Shaping a minibinder against dihydrodipicolinate reductase

The surface covered by this binder was a patch of beta strands and neighbouring loops on dihydrodipicolinate reductase from Pseudomonadota. The strands offered isoleucine, valine, alanine and glycine alongside a few polar side chains. The binder was a helical protein of 74 residues. All structures here were predicted, and every binding outcome was computed from their interfaces rather than measured.

Target sequence: MKLKLGNTGRALAAALALSAAAGGALAQNFITSKAEVEQLLSGATFIGVYLRTESAYTLKFGSDGMLTDTTGAKARWWVDEQARYCREWLDGKLKGNTACMNVEFEDGQVALYSEGKKVVEGIVTGN

Starting binder: SMEEKIAIFESELPAVKNRKQLNSLLAFIVDYPPEELEVVIKYLKEEKERLGDSKDPKDVKQRKAVKFLLEVLQ

A model of the two together, with the target as the first chain:
């Protein structure tokens, strides 16, 4: 029922809804609460894969706003007002690079989306 | 029990067919106590040796799963 969010979108509750879902699918499983993303990630370890390279990838999210990756590279991380996970690399090959990604949580699994594309997926543990 | 958890892992590993199932299996084992993780890692190393360089499609897929789990657990 919350899918009504997208329909011009003010009266979505039709008894026999035929959904012409142009453009609404991107918000289906994204966490939309800043606090929920913070609760999911703060103190947690993400373990998963970069989808483009199929490489194993681990991120340890410090509750102090610092993270480290598989290689020991460090970044600052935060959650923005659009409930996106953001990080800025502080060392490594990508020093200075900043990106923000939507966070999908589905069936106990986490995925990160950059510009509408899933870029990593895996699990979080250890919070 | 430890024995039950290890037996479940051993039975589920060969059933992994895709990334979603691999992530579910990882989630099942990731918080095991260190002594249980050591058993899982030992089993994965034995599976790696058993699979060797096999070109059988099932073994190729299994080898990828084993490699991923070893990379993230060690």
């Amino acid at each position: 029922m919350k899918l009504k969010l997208g329909n011009t979108g003010r009266a979505l509750a039709a008894a026999l809804a035929l959904s012409a879902a142009a453009g609404g699918a991107l918000a289906q499983n994204f966490i939309t609460s800043k606090a929920e993303v913070e609760q999911l990630l703060s103190g947690a370890t993400f373990i998963g894969v970069y989808l483009r390279t199929e490489s194993a990838y681990t991120l340890k999210f410090g509750s102090d706003g610092m993270l480290t990756d598989t290689t020991g590279a460090k970044a600052r991380w935060w959650v923005d007002e659009q409930a996106r996970y953001c990080r800025e690399w502080l060392d490594g090959k990508l020093k200075g690079n900043t990106a923000c990604m939507n966070v999908e949580f589905e069936d106990g699994q986490v995925a990160l989306y950059s510009e509408g594309k899933k870029v990593v997926e895996g699990i979080v543990t250890g919070n | 029990s430890m024995e039950e958890k290890i037996a479940i892992f051993e039975s589920e590993l060969p059933a992994v067919k895709n990334r979603k199932q691999l992530n579910s299996l990882l989630a099942f084992i990731v918080d095991y106590p260190p002594e249980e993780l050591e058993v899982v890692i030992k089993y994965l190393k034995e599976e790696k040796e058993r699979l060797g360089d096999s070109k059988d499609p099932k073994d190729v897929k299994q080898r990828k799963a084993v490699k991923f789990l070893l990379e993230v657990l060690q």

In the starting model, the binder met the target mainly through helices 2 and 4. On helix 2, Arg19 lay against target Val49 and Glu121, while Lys20, Asn23 and Ser24 hydrogen-bonded to target Gln109. Binder Leu26, Ala27 and Val30 gathered around target Ile123. On helix 4, Phe68, Glu71 and Val72 together covered target Ile47, Gly48 and Ala56. Each mutant was made from, and compared with, the best design so far, called the reference.

1. The E12R and Y32F substitutions enhanced predicted affinity for the target. Binder position 12, in helix 1, and position 32, in a loop, had no consistent contact with the target before or after. Elsewhere, binder Ser24 lost its hydrogen bond to target Gln109, so the contacts did not explain the gain. Both mutations were carried forward in the new reference.

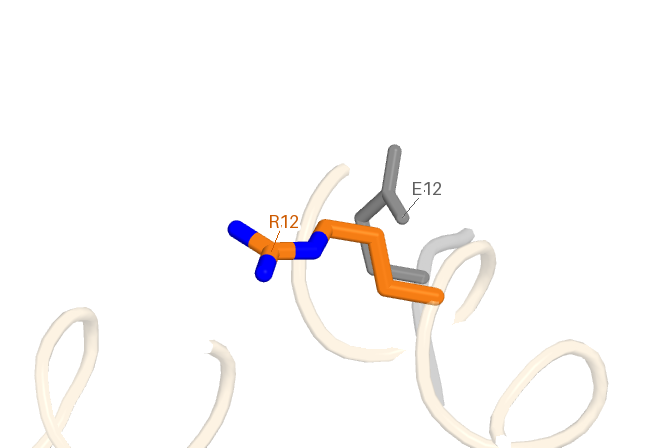
E12R is shown with the old side chain gray and the new one orange; target residues, blue in close-ups, are too distant to appear here. Each close-up shows one of several predicted models, with close polar atoms joined by dashes; the discussion ignores those that don't recur across predictions.

2. In the N23F, A27Q and K61R mutant, modelled recognition of the target was greatly improved over the reference. On helix 2, Asn23 had touched target Gln109 and Gly122. Phe23 gave up the hydrogen bond to Gln109 but kept both neighbours and also reached target Gly48, Val49, Glu121 and Ile123. Glycines leave a strand's backbone exposed, which plausibly gave the flat ring somewhere to rest. Binder Gln27 kept alanine's contact with target Ile123 and added hydrogen bonds to the backbone of target Asp107 and Gly108. Position 61, on helix 4, stayed out of contact. Binder Phe68 also gained target Val49, while Lys20 stopped resting against target Asp107. This comparison alone could not divide the credit, and all three mutations entered the reference.

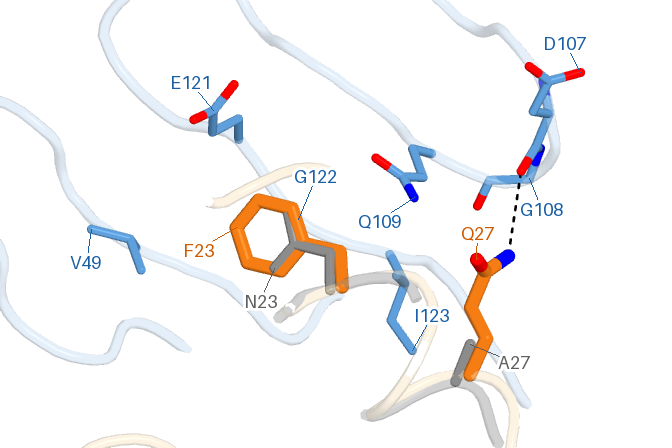
N23F and A27Q are shown with target Val49, Asp107 to Gln109, and Glu121 to Ile123.

3. It seemed that K20Q and F23N, when placed in the reference, were strongly unfavorable to predicted binding. Binder Gln20 kept the hydrogen bond from its backbone to target Gln109. Returning position 23 to asparagine restored another bond to Gln109 but gave up target Gly48, Val49 and Glu121. This suggested that broad coverage by the ring was worth more than the polar bond, although K20Q may have shared the blame.

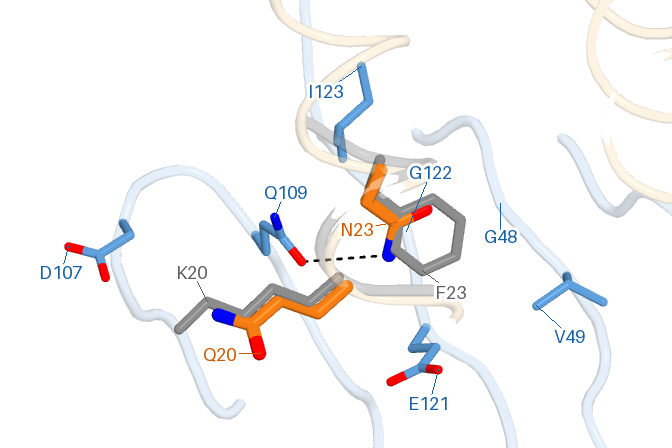
F23N and K20Q appear among target residues including Gly48, Val49, Gln109 and Glu121.

4. Carrying R19E and E71D, the modelled complex appeared less stable than the reference. On helix 2, Arg19 had lain against target Val49 and Leu51 and formed a salt bridge with target Glu121. Glu19 lost the hydrophobic contacts and brought a negative charge close to Glu121, probably turning attraction into repulsion. On helix 4, the shorter Asp71 only grazed target Ala56, where Glu71 had rested. Either change could have contributed.

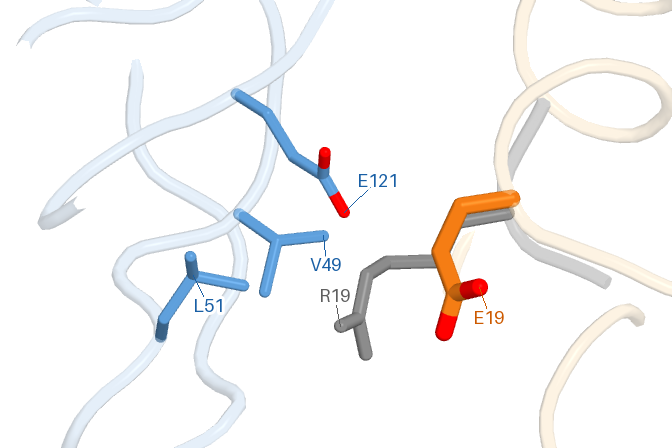
R19E is shown beside target Val49, Leu51 and Glu121.

5. When we introduced K20G, L26V and F68M, what we saw was much looser predicted binding. On helix 2, Gly20 lost the backbone bond to target Gln109, and Val26 left target Ile47 and hardly reached Ile123. On helix 4, Met68 kept target Val49 and Ala56 but exchanged Gly48 for Ser55. Binder Arg19 also lost target Val49, and binder Asp31 its hydrogen bond to target Thr125. Glycine and valine are smaller and less suited to helices than the residues they replaced, so both packing and helix stability may have suffered.

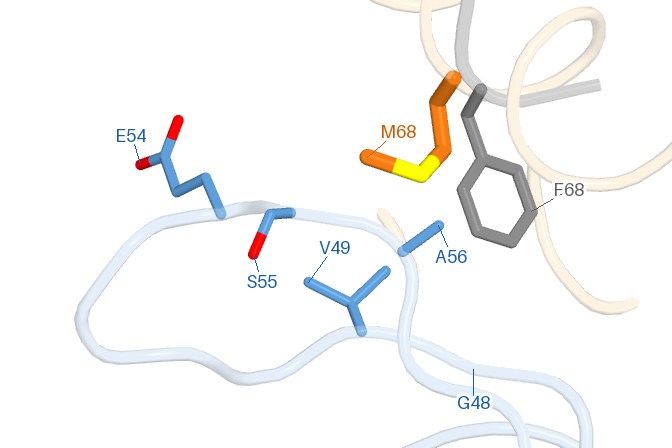
F68M appears with target Gly48, Val49, Glu54, Ser55 and Ala56.

6. The R19K and K20M substitutions reduced computed affinity for the target. Binder Lys19 preserved the salt bridge with target Glu121 but no longer touched Val49 or Leu51. Binder Met20 retained the backbone bond to target Gln109. Positive charge may therefore have been only part of arginine's value, since its longer side chain and flat tip offer more surface for packing. The cost of replacing Lys20 could not be separated out.

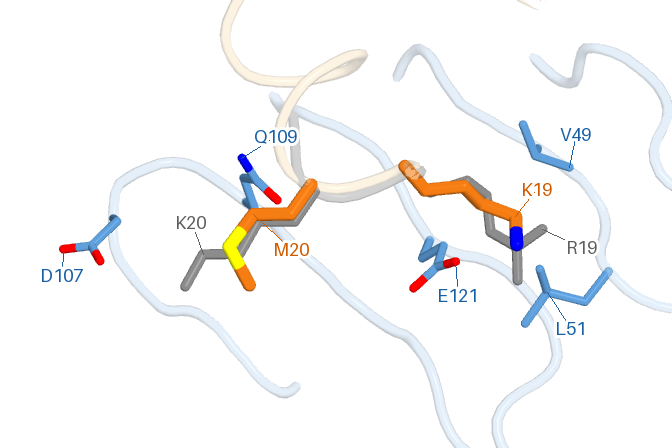
R19K and K20M are drawn with target Val49, Leu51, Asp107, Gln109 and Glu121.

7. In the Q27M and F68L mutant, predicted recognition of the target was poorer than in the reference. Binder Met27 lay against target Gly108, Gln109 and Ile123 but lacked the amide that had bonded to the loop backbone. Binder Leu68 held target Val49 and Ala56 while losing Gly48, and binder Arg19 slipped off Val49. The missing hydrogen bonds and the missing aromatic ring were both possible causes.

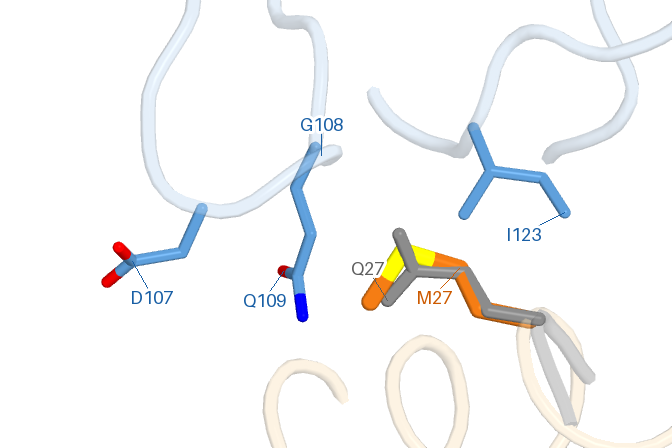
Q27M is shown near target Asp107, Gly108, Gln109 and Ile123.

8. Placed in the reference, K20N and E71F seemed highly unfavorable to modelled binding. Binder Asn20 kept the backbone bond to target Gln109, and Phe71 added target Thr70 to the existing contact with Ala56. These contacts did not account for the large loss. Asparagine's weak preference for helices may have played a part, as may the removal of charges from the binder's surface.

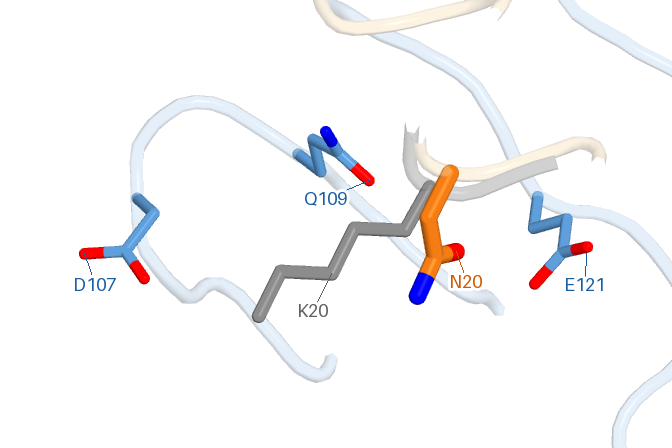
K20N appears beside target Asp107, Gln109 and Glu121.

9. With F23M and F68N, the predicted complex appeared far less stable than the reference. The two binder phenylalanines, one from each contacting helix, had both rested on target Gly48 and Val49. The mutant could not be placed reliably on the target, so its contacts were unknown. Trading the rings for a flexible chain and a small polar amide presumably removed much of the hydrophobic centre of the interface.

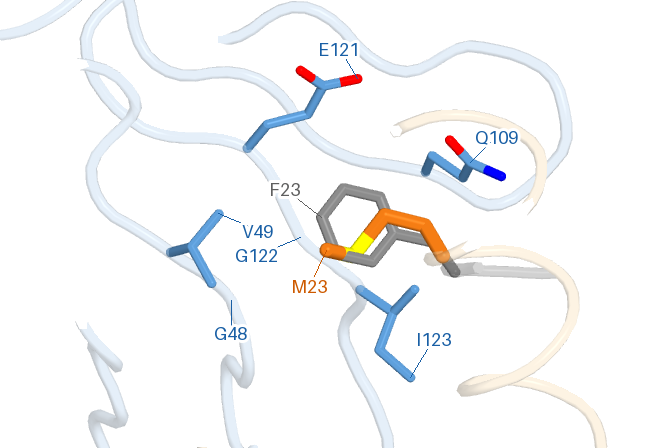
F23M is drawn with target Gly48, Val49, Gln109, and Glu121 to Ile123.

10. Applied to the reference, L26M and Q27K strongly disfavored predicted binding. Binder Met26 touched target Ile47 and Ile123, as leucine had. Binder Lys27 stayed on Ile123 but lost the bonds to the backbone of target Asp107 and Gly108, and it formed no salt bridge with that aspartate. An unpaired charge near a hydrophobic surface may have been costly, or the more flexible methionine may have fitted less well.

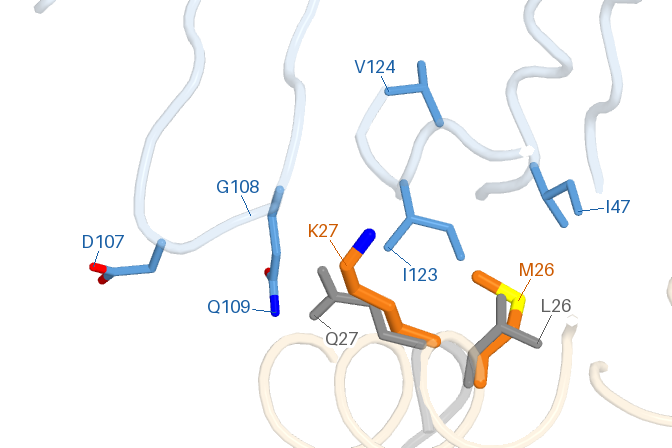
Q27K and L26M are shown with target residues including Ile47, Asp107, Gly108 and Ile123.

11. Introducing S24T and L26Y gave much looser computed binding. Binder Thr24, like serine, only brushed target Gln109, and Tyr26 still met target Ile47 and Ile123. Nearby, however, binder Gln27 lost its bond to target Gly108, and binder Val30 lost target Ile123 and Thr125. The bulky tyrosine may have lifted that end of helix 2. New packing of binder Lys20 against target Gln109, and a salt bridge from binder Lys64 to target Glu54, did not compensate.

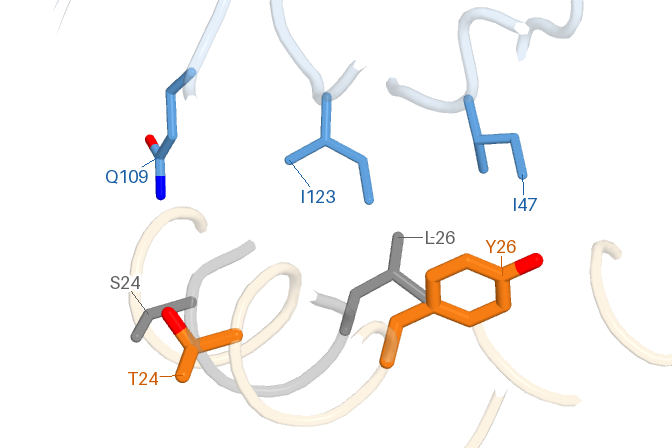
L26Y and S24T appear with target Ile47, Gln109 and Ile123.

12. The K20S and V72L substitutions sharply reduced expected affinity for the target. Binder Ser20 kept the backbone bond to target Gln109. On helix 4, Leu72 retained target Ile47 and added Ala56, while binder Arg19 lost target Val49. Such modest changes left the size of the drop unexplained, though serine might have weakened helix 2 or the larger leucine might have shifted the fit.

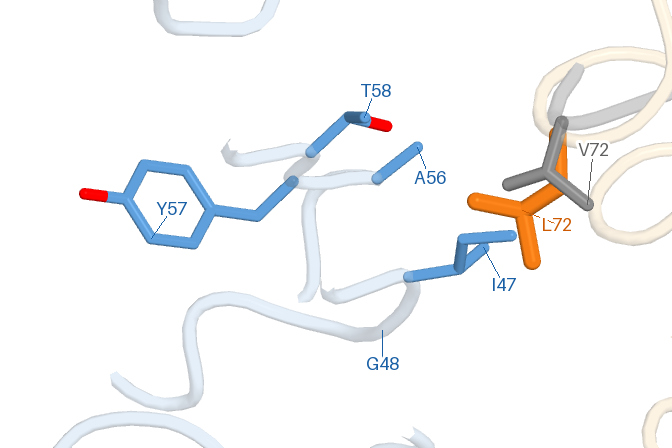
V72L is shown with target Ile47, Gly48, Ala56, Tyr57 and Thr58.

13. In the R19I and S24A mutant, modelled recognition of the target fell below that of the reference. Binder Ile19 touched target Glu121 but could not pair with its charge, and despite being hydrophobic it lost target Val49 and Leu51. Binder Ala24 remained as marginal to target Gln109 as serine had been. The loss of arginine's reach and charge was thus the likelier cause.

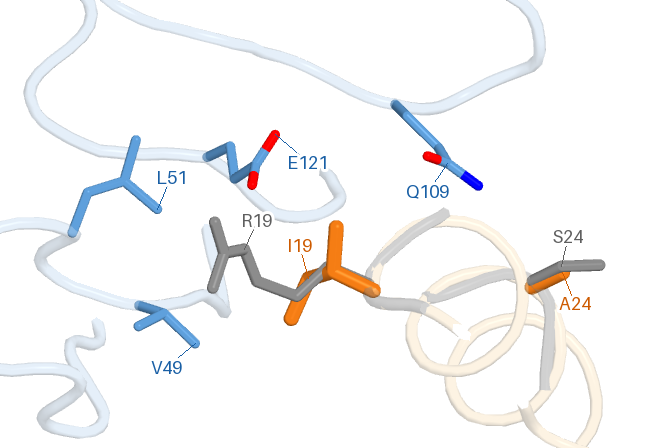
R19I and S24A are drawn beside target Val49, Leu51, Gln109 and Glu121.

14. It seemed that K17G and Q27L, when placed in the reference, were largely inconsequential for predicted binding. Binder position 17, in a loop, had no lasting target contact in either form. Binder Leu27 gave up the bonds to the target's loop backbone and lay against Gly108 and Ile123. Well-fitting hydrophobic contact could apparently stand in for those bonds, unless K17G hid a loss. The reference stayed unchanged.

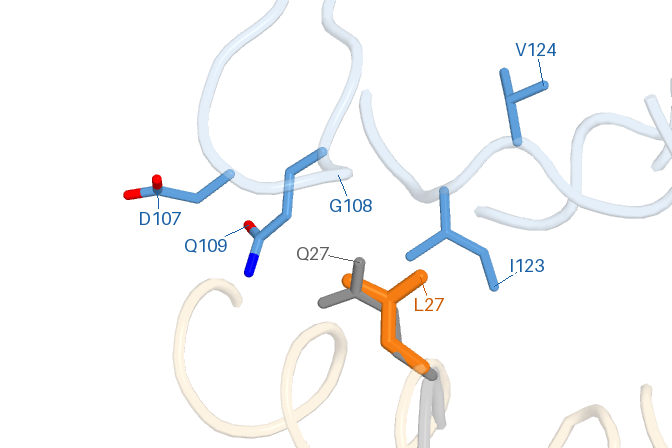
Q27L appears with target Asp107, Gly108, Gln109, Ile123 and Val124.

15. Carrying F23S and F68Y, the computed complex appeared much less stable than the reference. Of the broad target patch under binder Phe23, serine kept only Gln109. Binder Tyr68 gained a hydrogen bond to the backbone of target Gly48 and kept Ala56, but lost Val49. Neither position now covered that valine, which again pointed to the value of nonpolar packing here.

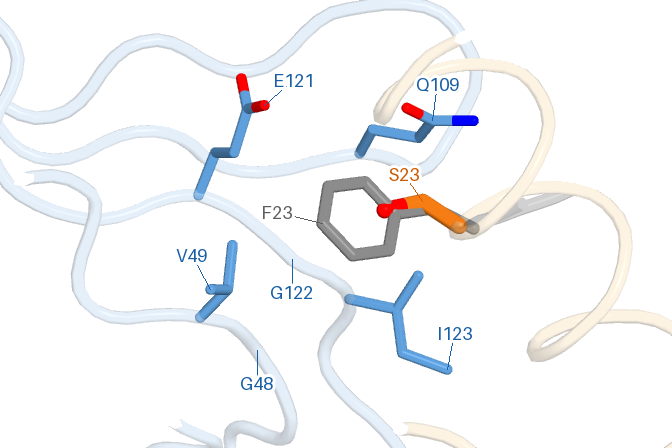
F23S is shown with target Gly48, Val49, Gln109, and Glu121 to Ile123.

16. Applied to the reference, K20N, F23N and L26W heavily disfavored modelled binding. No trustworthy arrangement of the complex emerged, so new contacts could not be read. The mutations fell on successive turns of helix 2, removing the ring over target Gly48 and Gly122 and putting a very large side chain where leucine had met target Ile47 and Ile123. A gap beside a crowded spot was one plausible explanation.

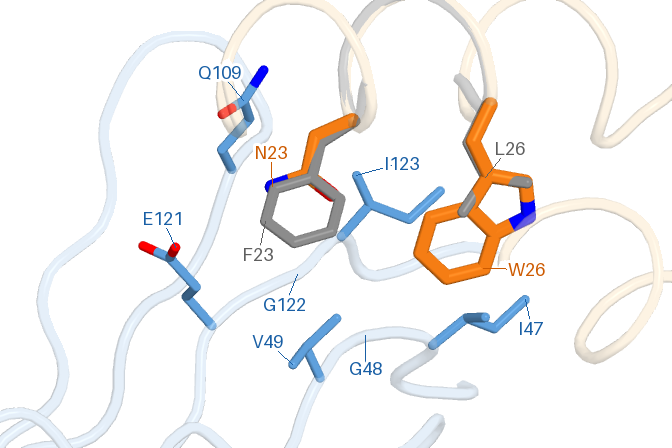
F23N and L26W, laid onto the earlier design's pose, are shown with target Ile47 to Val49, Gln109, and Glu121 to Ile123.

17. When we introduced F23N, Q27A and Y43H, we saw looser predicted binding. Binder Asn23 bonded to target Gln109 and touched Gly122, losing the rest of the ring's contacts, and binder Ala27 kept only target Ile123. Binder Arg19 lost target Leu51, while position 43, on helix 3, remained out of contact. Because this mutant restored the starting residues at 23 and 27 but kept Arg61, it suggested that the helix 2 pair had contributed to the second mutant's gain, although Y43H clouded the comparison.

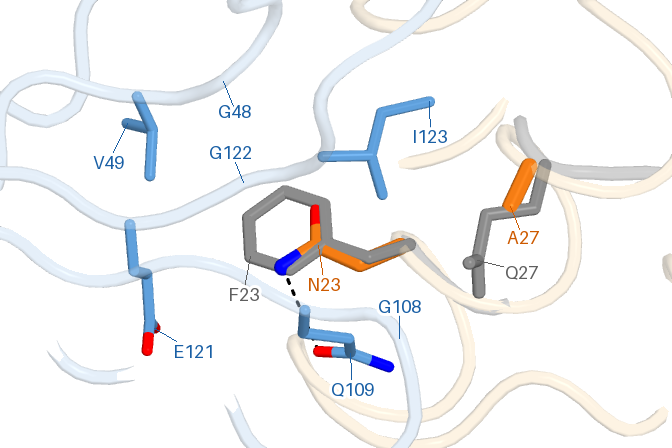
F23N and Q27A appear with target Gly48, Val49, Gly108, Gln109, and Glu121 to Ile123.

The best design overall was the second mutant, carrying E12R, N23F, A27Q, Y32F and K61R. Its predicted binding was far better than that of the starting binder, and its interface was modelled with confidence.

Final binder: SMEEKIAIFESRLPAVKNRKQLFSLLQFIVDFPPEELEVVIKYLKEEKERLGDSKDPKDVRQRKAVKFLLEVLQ

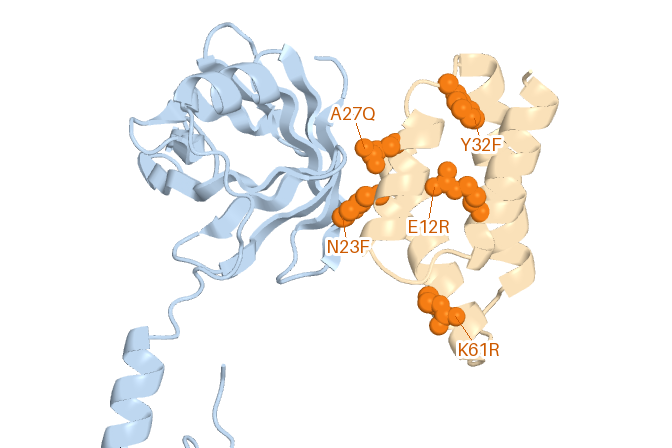
The whole final complex is shown with the target pale blue, the binder pale orange, and side chains that differ from the start as orange spheres.

The predictions favored a hydrophobic centre built on binder Phe23 and Phe68, with both rings over target Gly48 and Val49, and Phe23 extending to Gly122 and Ile123. Around them they favored moderately sized aliphatic side chains, with binder Leu26, Val30 and Val72 covering target Ile47 and Ile123 between them. At the edges they favored arginine at 19, which paired with target Glu121 while reaching Val49 and Leu51, and glutamine or leucine at 27, beside target Gly108. Binder Asp31 bonded to target Thr125, and binder Glu71 rested on target Ala56. Binder Lys20 also seemed worth keeping, since every mutant lacking it fared worse, although its backbone bond to target Gln109 did not explain why.

The mutations always came in groups, so these preferences remained inferences. On that footing, the predictions argued against small or polar replacements for the two rings, a negative or shorter side chain at 19, lysine at 27, and either shrinking or enlarging Leu26. An added hydrogen bond or salt bridge did not make up for lost packing on the target's strands.